Reading the F43 Patch: A Self-Test in Binder Design

The most distinctive feature of this site is a phenylalanine, flanked by an arginine, on a winged helix-turn-helix transcriptional regulator from Actinomycetes. Such proteins typically bind DNA to control genes.

Target sequence: MHSDQQICRTSQDAIEFIGRRWVGVVLIAGYLGASRFSEYRRFSAGISDRVLAQRLRELEQHGLIERTVVPTMPVQISYAPTPRGRSLVQALQPLVDWWHELPTPLTDAPTTPRESADTAGTGPRRS

Starting binder, a 75-residue minibinder: SSPEEEAEDLRLFRRMFRRARDEGSLRLLLYIARESFSPGTLRRFVRELRREFLEAGEFDEEELERLFDRLERAL

Predicted complex (target, then binder):
Amino acid sequence: MHSDQQICRTSQDAIEFIGRRWVGVVLIAGYLGASRFSEYRRFSAGISDRVLAQRLRELEQHGLIERTVVPTMPVQISYAPTPRGRSLVQALQPLVDWWHELPTPLTDAPTTPRESADTAGTGPRRS
Amino acid sequence: SSPEEEAEDLRLFRRMFRRARDEGSLRLLLYIARESFSPGTLRRFVRELRREFLEAGEFDEEELERLFDRLERAL
Repeated sequence: MHSDQQICRTSQDAIEFIGRRWVGVVLIAGYLGASRFSEYRRFSAGISDRVLAQRLRELEQHGLIERTVVPTMPVQISYAPTPRGRSLVQALQPLVDWWHELPTPLTDAPTTPRESADTAGTGPRRS
Repeated sequence: SSPEEEAEDLRLFRRMFRRARDEGSLRLLLYIARESFSPGTLRRFVRELRREFLEAGEFDEEELERLFDRLERAL
């Protein structure tokens, strides 16, 4: 009876987590190759140092980013996504693509009959 | 807010683009770059990347041209 409500709460928890300000952008920055704190900051325009440090800690606590001491001179701290963090970015990709692919009226213009486009592809394909 | 800051931001983005290994990563980088740079700067940047990627030959040329055509139309 109540299994559907538990599923909805689980989905709500995921949406609420990823929708927290800066969480997605910081994780995406790591996915794209940011490693030093300063690189994350530059990729996350407008974030303060205090908030960035907090987001990196939260992502580490959730197992999505790994903090590593890099044995250089001097020693440096590196942040990189875990496999689970990379999987989450991949799961977000369609949503981010959807947001940035704003509908355009390119599909509204009449096109020549199907033979001018290709042999078969004149069905409704527009979103 | 200076030309020096913009140049440093562009160097970071260029490095990230060079490390990208799939179309999804290139799209994510472009979306973020659109928030960071003016349209004119971004168009010049993308033209330079297109040339660089085609000359490097690491990706299939036809797929890469289709990708950059889509990216430039999205600007």

That phenylalanine is the target's F43, and its neighbour is R42. In the starting model, L12, F13 and M16 on the binder's helix 1 and L29 and I32 on its helix 2 all pack against F43. Charged pairs surround this greasy patch: the binder's D9 with the target's R42, R15 with E39, and R27 with D97. Further along helix 2, the binder's L28 fills a second greasy area around the target's I28, Y31, L32, Q93 and V96.

All structures here are modelled, and whether an edit helps or hurts binding is a computed prediction that no experiment has confirmed. Each round edits the parent, the best design so far. Edits are carried forward only when the round is predicted to improve on it; otherwise the next round returns to the same parent.

Round 1. If we introduce D9N on helix 1 with L28A and E35K on helix 2, should we expect the binder to improve?
Result: No, expect a large decline. In the parent, D9 pairs with the target's R42, L28 packs into the second greasy area, and E35 only grazes H100. The new complex is modelled too uncertainly to read its contacts. N9 has no charge to offer R42 and A28 is much smaller than leucine, so either may contribute; the round cannot separate them.

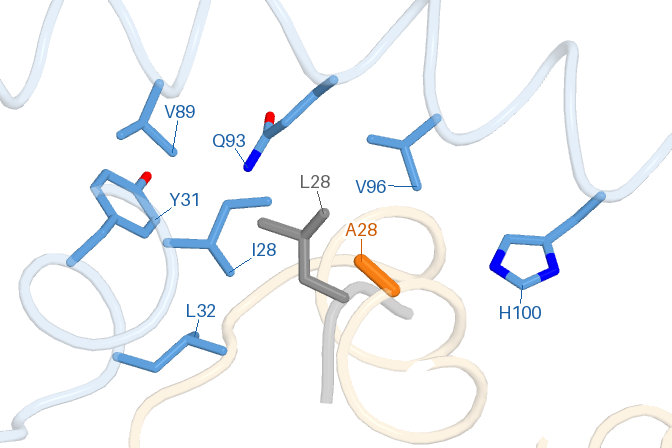
Close-up of L28A, with the old side chain gray, the new one orange and target residues I28, Y31, L32, V89, Q93, V96 and H100 blue. The close-ups each come from a single predicted structure, whose polar contacts are dashed; the description keeps to bonds found in a majority of the models.

Round 2. What is your verdict on D9Y and R15I (helix 1) with L29F (helix 2): a help, a hindrance, or neither for binding the target?
Result: A hindrance, and a large one by prediction. Y9 makes only slight contact with the target's R42, and I15 loses E39 altogether. F29 still packs on L32 and F43, but the binder shifts, and F13 and M16 lose their hold on F43. The likely reason is charge: neither Y9 nor I15 can replace a salt bridge.

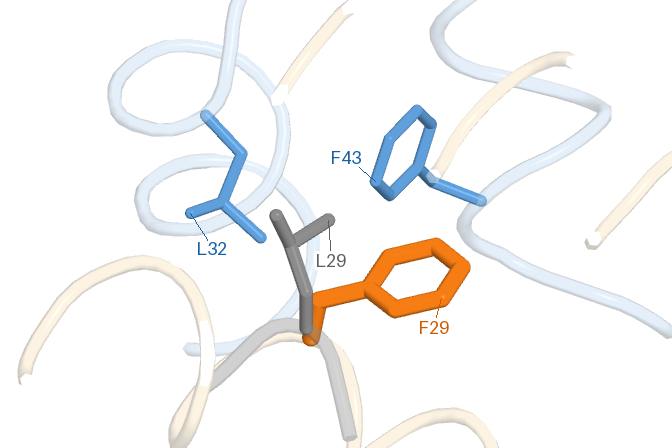
Close-up of L29F, with target residues L32 and F43.

Round 3. Sort L29F, I32V, E35R and S36A, all on helix 2, into one of three bins: stronger binder, weaker binder, or no change.
Result: Stronger binder, as predicted. F29 keeps L32 but gives up F43. V32 holds F43 and adds the target's I28. R35 makes only marginal contact, while A36, where serine touched nothing, packs on F43 and its backbone hydrogen-bonds to R42. A small, nonpolar A36 plausibly suits the greasy patch, but no single edit can be credited. All four join the parent.

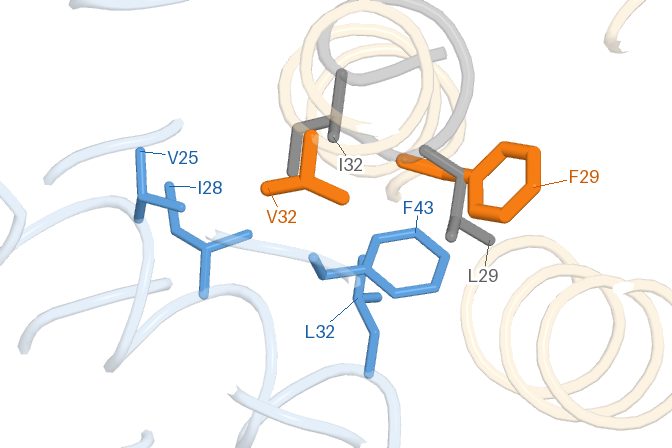
Close-up of I32V and L29F, with target residues V25, I28, L32 and F43.

Round 4. If we introduce R15E on helix 1, L28K on helix 2 and F37L in the loop after it, should the binder improve?
Result: No, a large decline is predicted. R15 had bonded to the backbone of the target's G33 and paired with E39; E15 does neither. K28 gains a hydrogen bond to Q93 but loses V96, and L37 drops F37's packing on R42 and F43. Glutamate carries the same charge as E39, a probable part of the trouble.

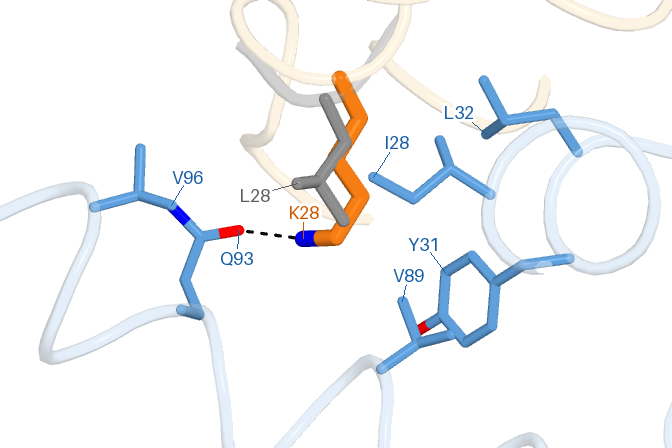
Close-up of L28K, with target residues I28, Y31, L32, V89, Q93 and V96.

Round 5. Your verdict, please, on R34E at helix 2 and P39D at helix 3: a help, a hindrance, or neither?
Result: A hindrance, according to the prediction. R34 only brushed the target's H100, and E34 does not reach it; position 39 touches nothing before or after. The pose shifts, and the binder's S25 loses its hydrogen bond to Q93. That loss may matter, but the contacts explain little here.

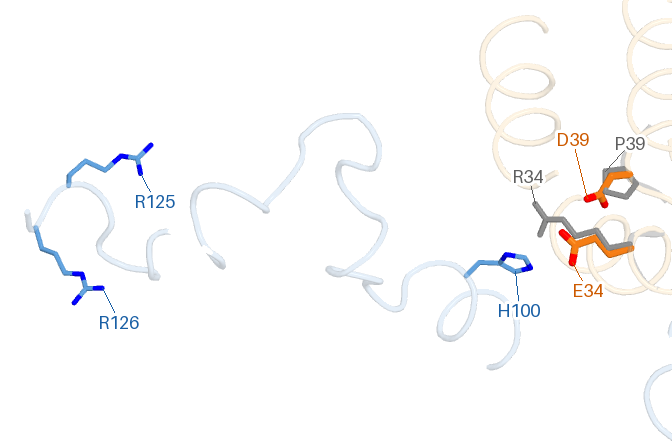
Close-up of R34E and P39D, with target residues H100, R125 and R126.

Round 6. Stronger binder, weaker binder, or no change: where does R19E on helix 1 with R35Y on helix 2 belong?
Result: Weaker binder, by a large predicted margin. Both R19 and E19 pack on the target's L32, and position 35 stays at the margin of the interface. The S25 hydrogen bond to Q93 is lost as the pose shifts. R19E does reverse a charge, yet the contacts do not account for so large a drop.

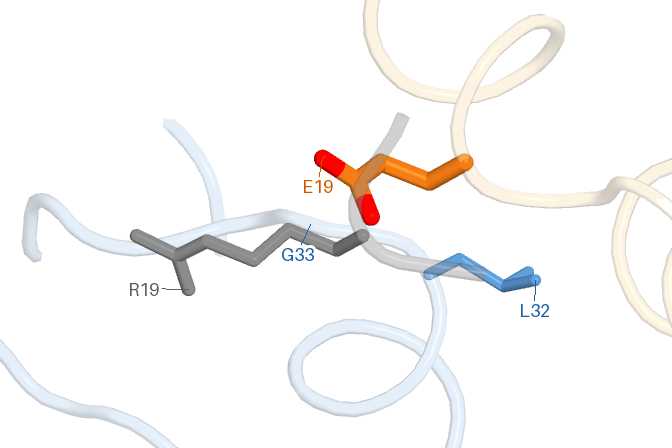
Close-up of R19E, with target residues L32 and G33.

Round 7. If we introduce L28V and V32L, both on helix 2, is an improvement to be expected?
Result: No, a decline is predicted. V28 gains the target's L32 but loses Q93, while L32 on the binder keeps I28 and F43 and adds V25 and A29. Greater contact therefore does not bring a better prediction. The smaller V28 may fill its site less well, though the two edits are not separated.

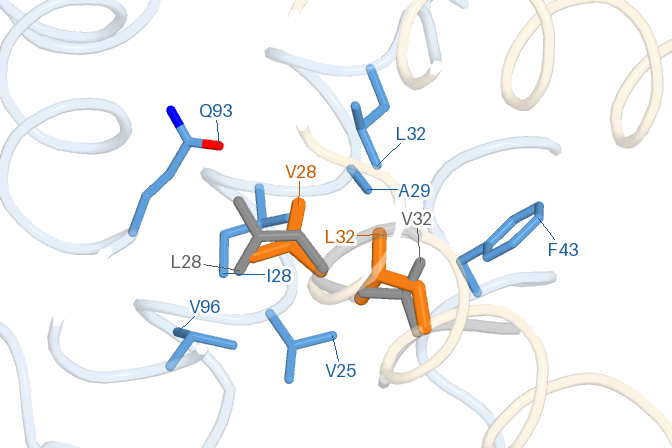
Close-up of L28V and V32L, the old binder laid onto the new pose, with target residues V25, I28, A29, L32, F43, Q93 and V96.

Round 8. Could you give a verdict on M16A in helix 1, S25A in the loop before helix 2, and L75I at the chain's end: a help, a hindrance, or neither?
Result: A help, by prediction. This is a surprise from the contacts: A16 keeps F43 but loses the target's A29 and L32, A25 gives up the hydrogen bond to Q93, and position 75 touches nothing. F29 and F37 also lose packing. The contacts do not explain the gain, and it belongs to the three edits jointly. All three join the parent.

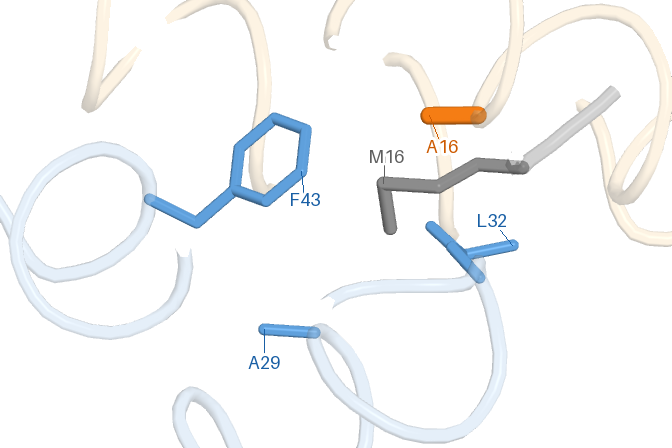
Close-up of M16A, with target residues A29, L32 and F43.

Round 9. Into which bin, stronger, weaker or no change, do R15Y on helix 1 and E63F on helix 4 go?
Result: Weaker binder, with a large predicted drop. R15 had bonded to the target's G33 backbone and paired with E39; E63 merely grazed T112. The edited complex cannot be placed with confidence, so its new contacts are unknown. Tyrosine lacks the positive charge that E39 favors, which probably hurts.

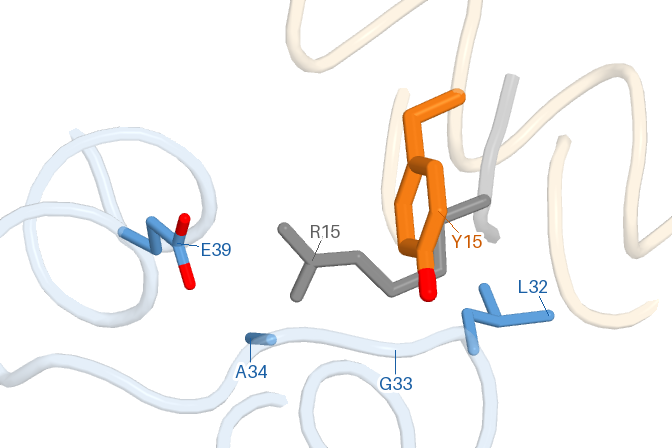
Close-up of R15Y, with target residues L32, G33, A34 and E39.

Round 10. If we introduce R15T and A20L on helix 1, F59R in a loop and R73E on helix 4, should we expect a better binder?
Result: No, a large decline is expected. T15 barely reaches the target's L32 and G33 and loses the E39 salt bridge. The other three positions have little or no contact before or after. R19 gains G33, but R27 loses L102. Threonine's short, uncharged side chain is a likely contributor, among four edits.

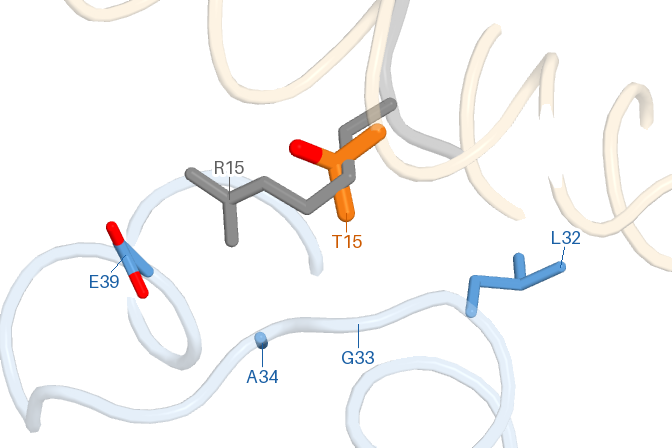
Close-up of R15T, with target residues L32, G33, A34 and E39.

Round 11. What is your verdict on L28S and R34A on helix 2 with E63L on helix 4: helpful, harmful, or neither?
Result: A hindrance, predicted to be large. S28 keeps the target's I28 and hydrogen-bonds to Q93, but loses V96. Positions 34 and 63 offer almost nothing to lose. F13 regains F43 while A36 lets go of it. Serine is small and polar, probably a poor substitute for leucine in a greasy area.

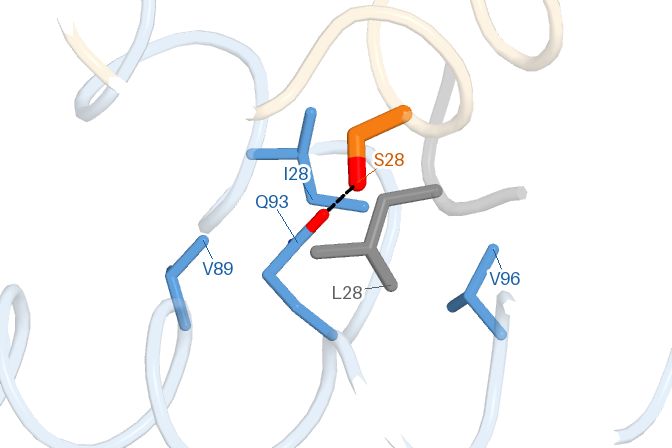
Close-up of L28S, with target residues I28, V89, Q93 and V96.

Round 12. Sort R11E on helix 1, A25V in the loop, and L26R and L28S on helix 2: stronger binder, weaker binder, or no change?
Result: Weaker binder, again by a large predicted margin. V25 packs on the target's Y31, a small gain, and positions 11 and 26 touch nothing. S28 again swaps packing on V96 for a hydrogen bond to Q93, and the binder's Y31 loses I28. The loss of greasy contact may weigh most, but four edits came together.

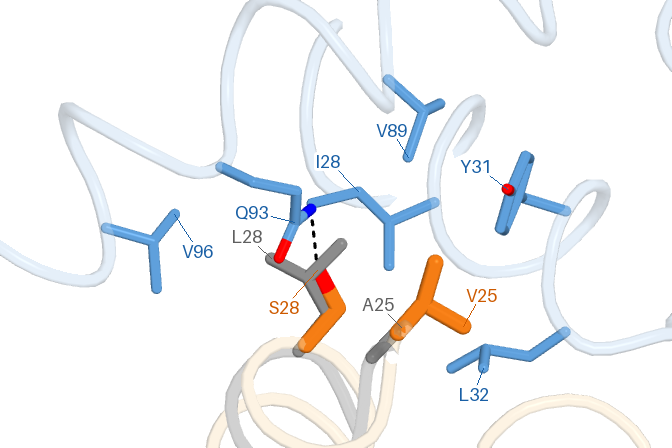
Close-up of L28S and A25V, with target residues I28, Y31, L32, V89, Q93 and V96.

Round 13. If we introduce E23F on helix 1, G24E in the loop, R27L on helix 2 and E63N on helix 4, will the binder improve?
Result: No, the prediction is a large decline. F23 still packs on the target's Y31 but loses E23's hydrogen bond to it. E24 keeps the backbone hydrogen bond to Q93. L27 packs on D97 and L102 but gives up the D97 salt bridge and the bond to L102's backbone. An uncharged leucine cannot pair with D97, a plausible part of the cost.

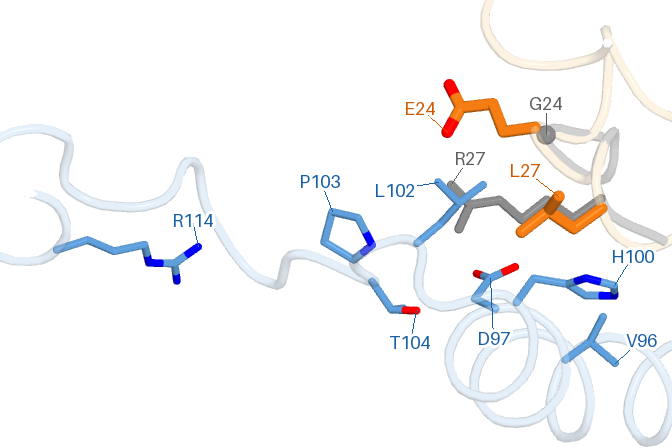
Close-up of R27L and G24E, with target residues V96, D97, H100, L102, P103, T104 and R114.

Round 14. A help, a hindrance, or neither: what do you say to A25Q in the loop, L28N on helix 2 and R73F on helix 4?
Result: A hindrance, by prediction. Q25 packs on the target's Y31 and bonds to Q93, and N28 also bonds to Q93, but N28 loses V96 and the binder's Y31 loses I28. Position 73 is out of reach. The new polar bonds apparently do not repay the lost greasy packing.

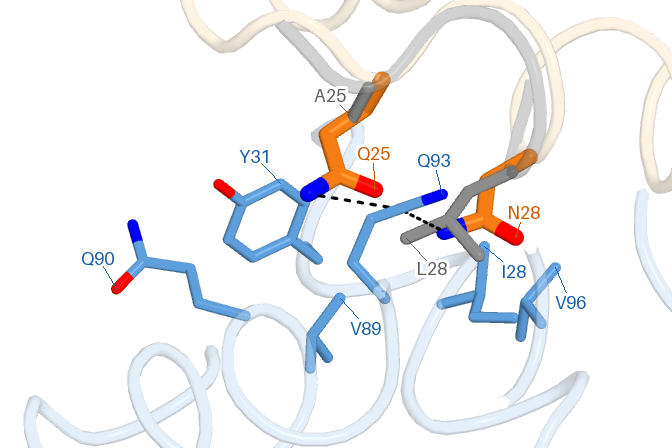
Close-up of L28N and A25Q, with target residues I28, Y31, V89, Q90, Q93 and V96.

Round 15. Which bin suits R21K on helix 1 with L28P, R35L and A36H on helix 2: stronger, weaker, or no change?
Result: Weaker binder, as predicted. P28 loses the target's V96, and H36 loses F43, replacing A36's backbone hydrogen bond to R42 with one from its side chain to R42's backbone. L35 still packs on V25, and position 21 touches nothing. E8 gains a salt bridge with R42, without rescuing the round. The larger, more polar H36 may suit the F43 patch poorly.

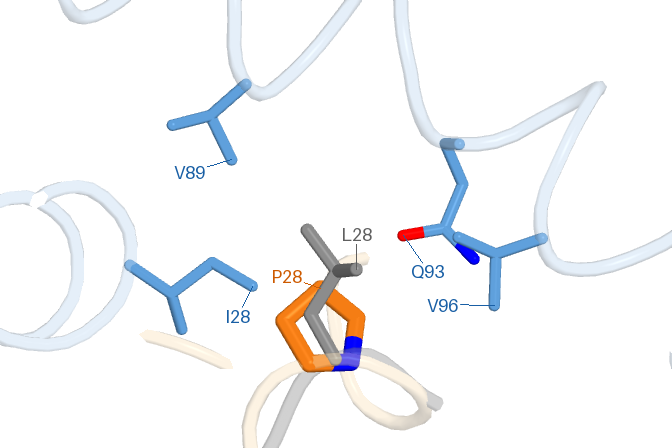
Close-up of L28P, with target residues I28, V89, Q93 and V96.

Round 16. If we introduce R19Y on helix 1 and R27L on helix 2, should we expect improvement?
Result: No, expect a decline, says the prediction. Y19 keeps the target's L32 and adds G33. L27 packs on D97 and H100 but loses the salt bridge with D97 and the hydrogen bond to L102's backbone. Losing the charge opposite D97 is a likely factor, though R19Y is not ruled out.

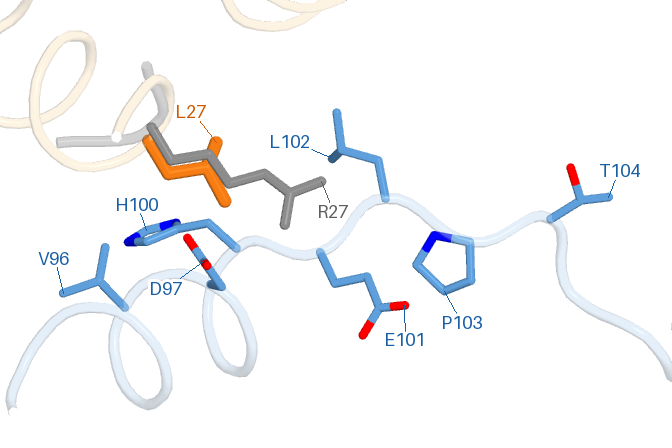
Close-up of R27L, with target residues V96, D97, H100, E101, L102, P103 and T104.

Round 17. Your verdict on F17L in helix 1 and D60P in a loop: a help, a hindrance, or neither?
Result: A help, by prediction. Neither position touches the target before or after, though the pose shifts. The contacts give no reason for the gain, and the two edits cannot be told apart. Both join the parent.

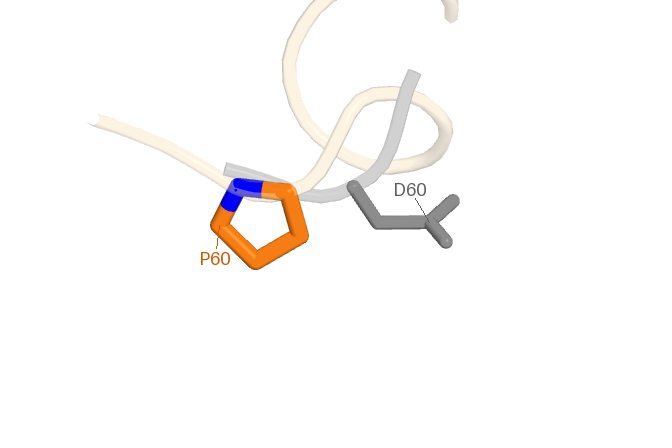
Close-up of D60P, the old binder laid onto the new pose, with no target residue close enough to be drawn.

The design from round 17 is the overall best, predicted to be far better than the start. It carries L29F, I32V, E35R, S36A, M16A, S25A, L75I, F17L and D60P.

Final binder: SSPEEEAEDLRLFRRALRRARDEGALRLFLYVARRAFSPGTLRRFVRELRREFLEAGEFPEEELERLFDRLERAI

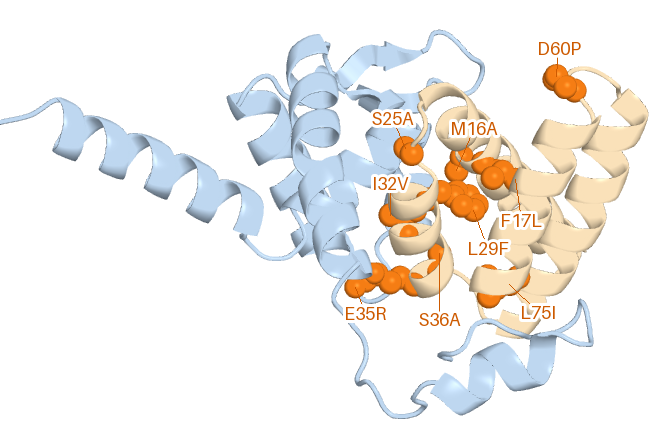
The whole final complex, target pale blue and binder pale orange, with side chains that differ from the start as orange spheres.

What does this target want from a binder? The predictions favor a greasy core framed by matched charges. Around the target's F43, the final model uses L12, A16, V32, A36 and F37, mostly modest nonpolar side chains. Rounds that enlarged V32, put histidine at 36 or trimmed F37 were all predicted worse, though never as single edits.

At position 28, leucine is the choice to keep, facing the target's I28, Y31, Q93 and V96. Alanine, valine, lysine, serine, asparagine and proline all appeared in declining rounds, always with other edits. A new hydrogen bond to Q93 did not rescue the polar versions.

For charge, the predictions favor a negative D9 opposite R42, a positive R15 opposite E39 and a positive R27 opposite D97. Every round that replaced one of these declined, again in company. R19 and E23 also look worth keeping, on thinner evidence.

Avoid, then, neutralizing or reversing those charges, or trading greasy packing for polar bonds. Do not simply count contacts, either: two improving rounds have gains that the contacts leave unexplained, and one of them edited only positions that never touch the target.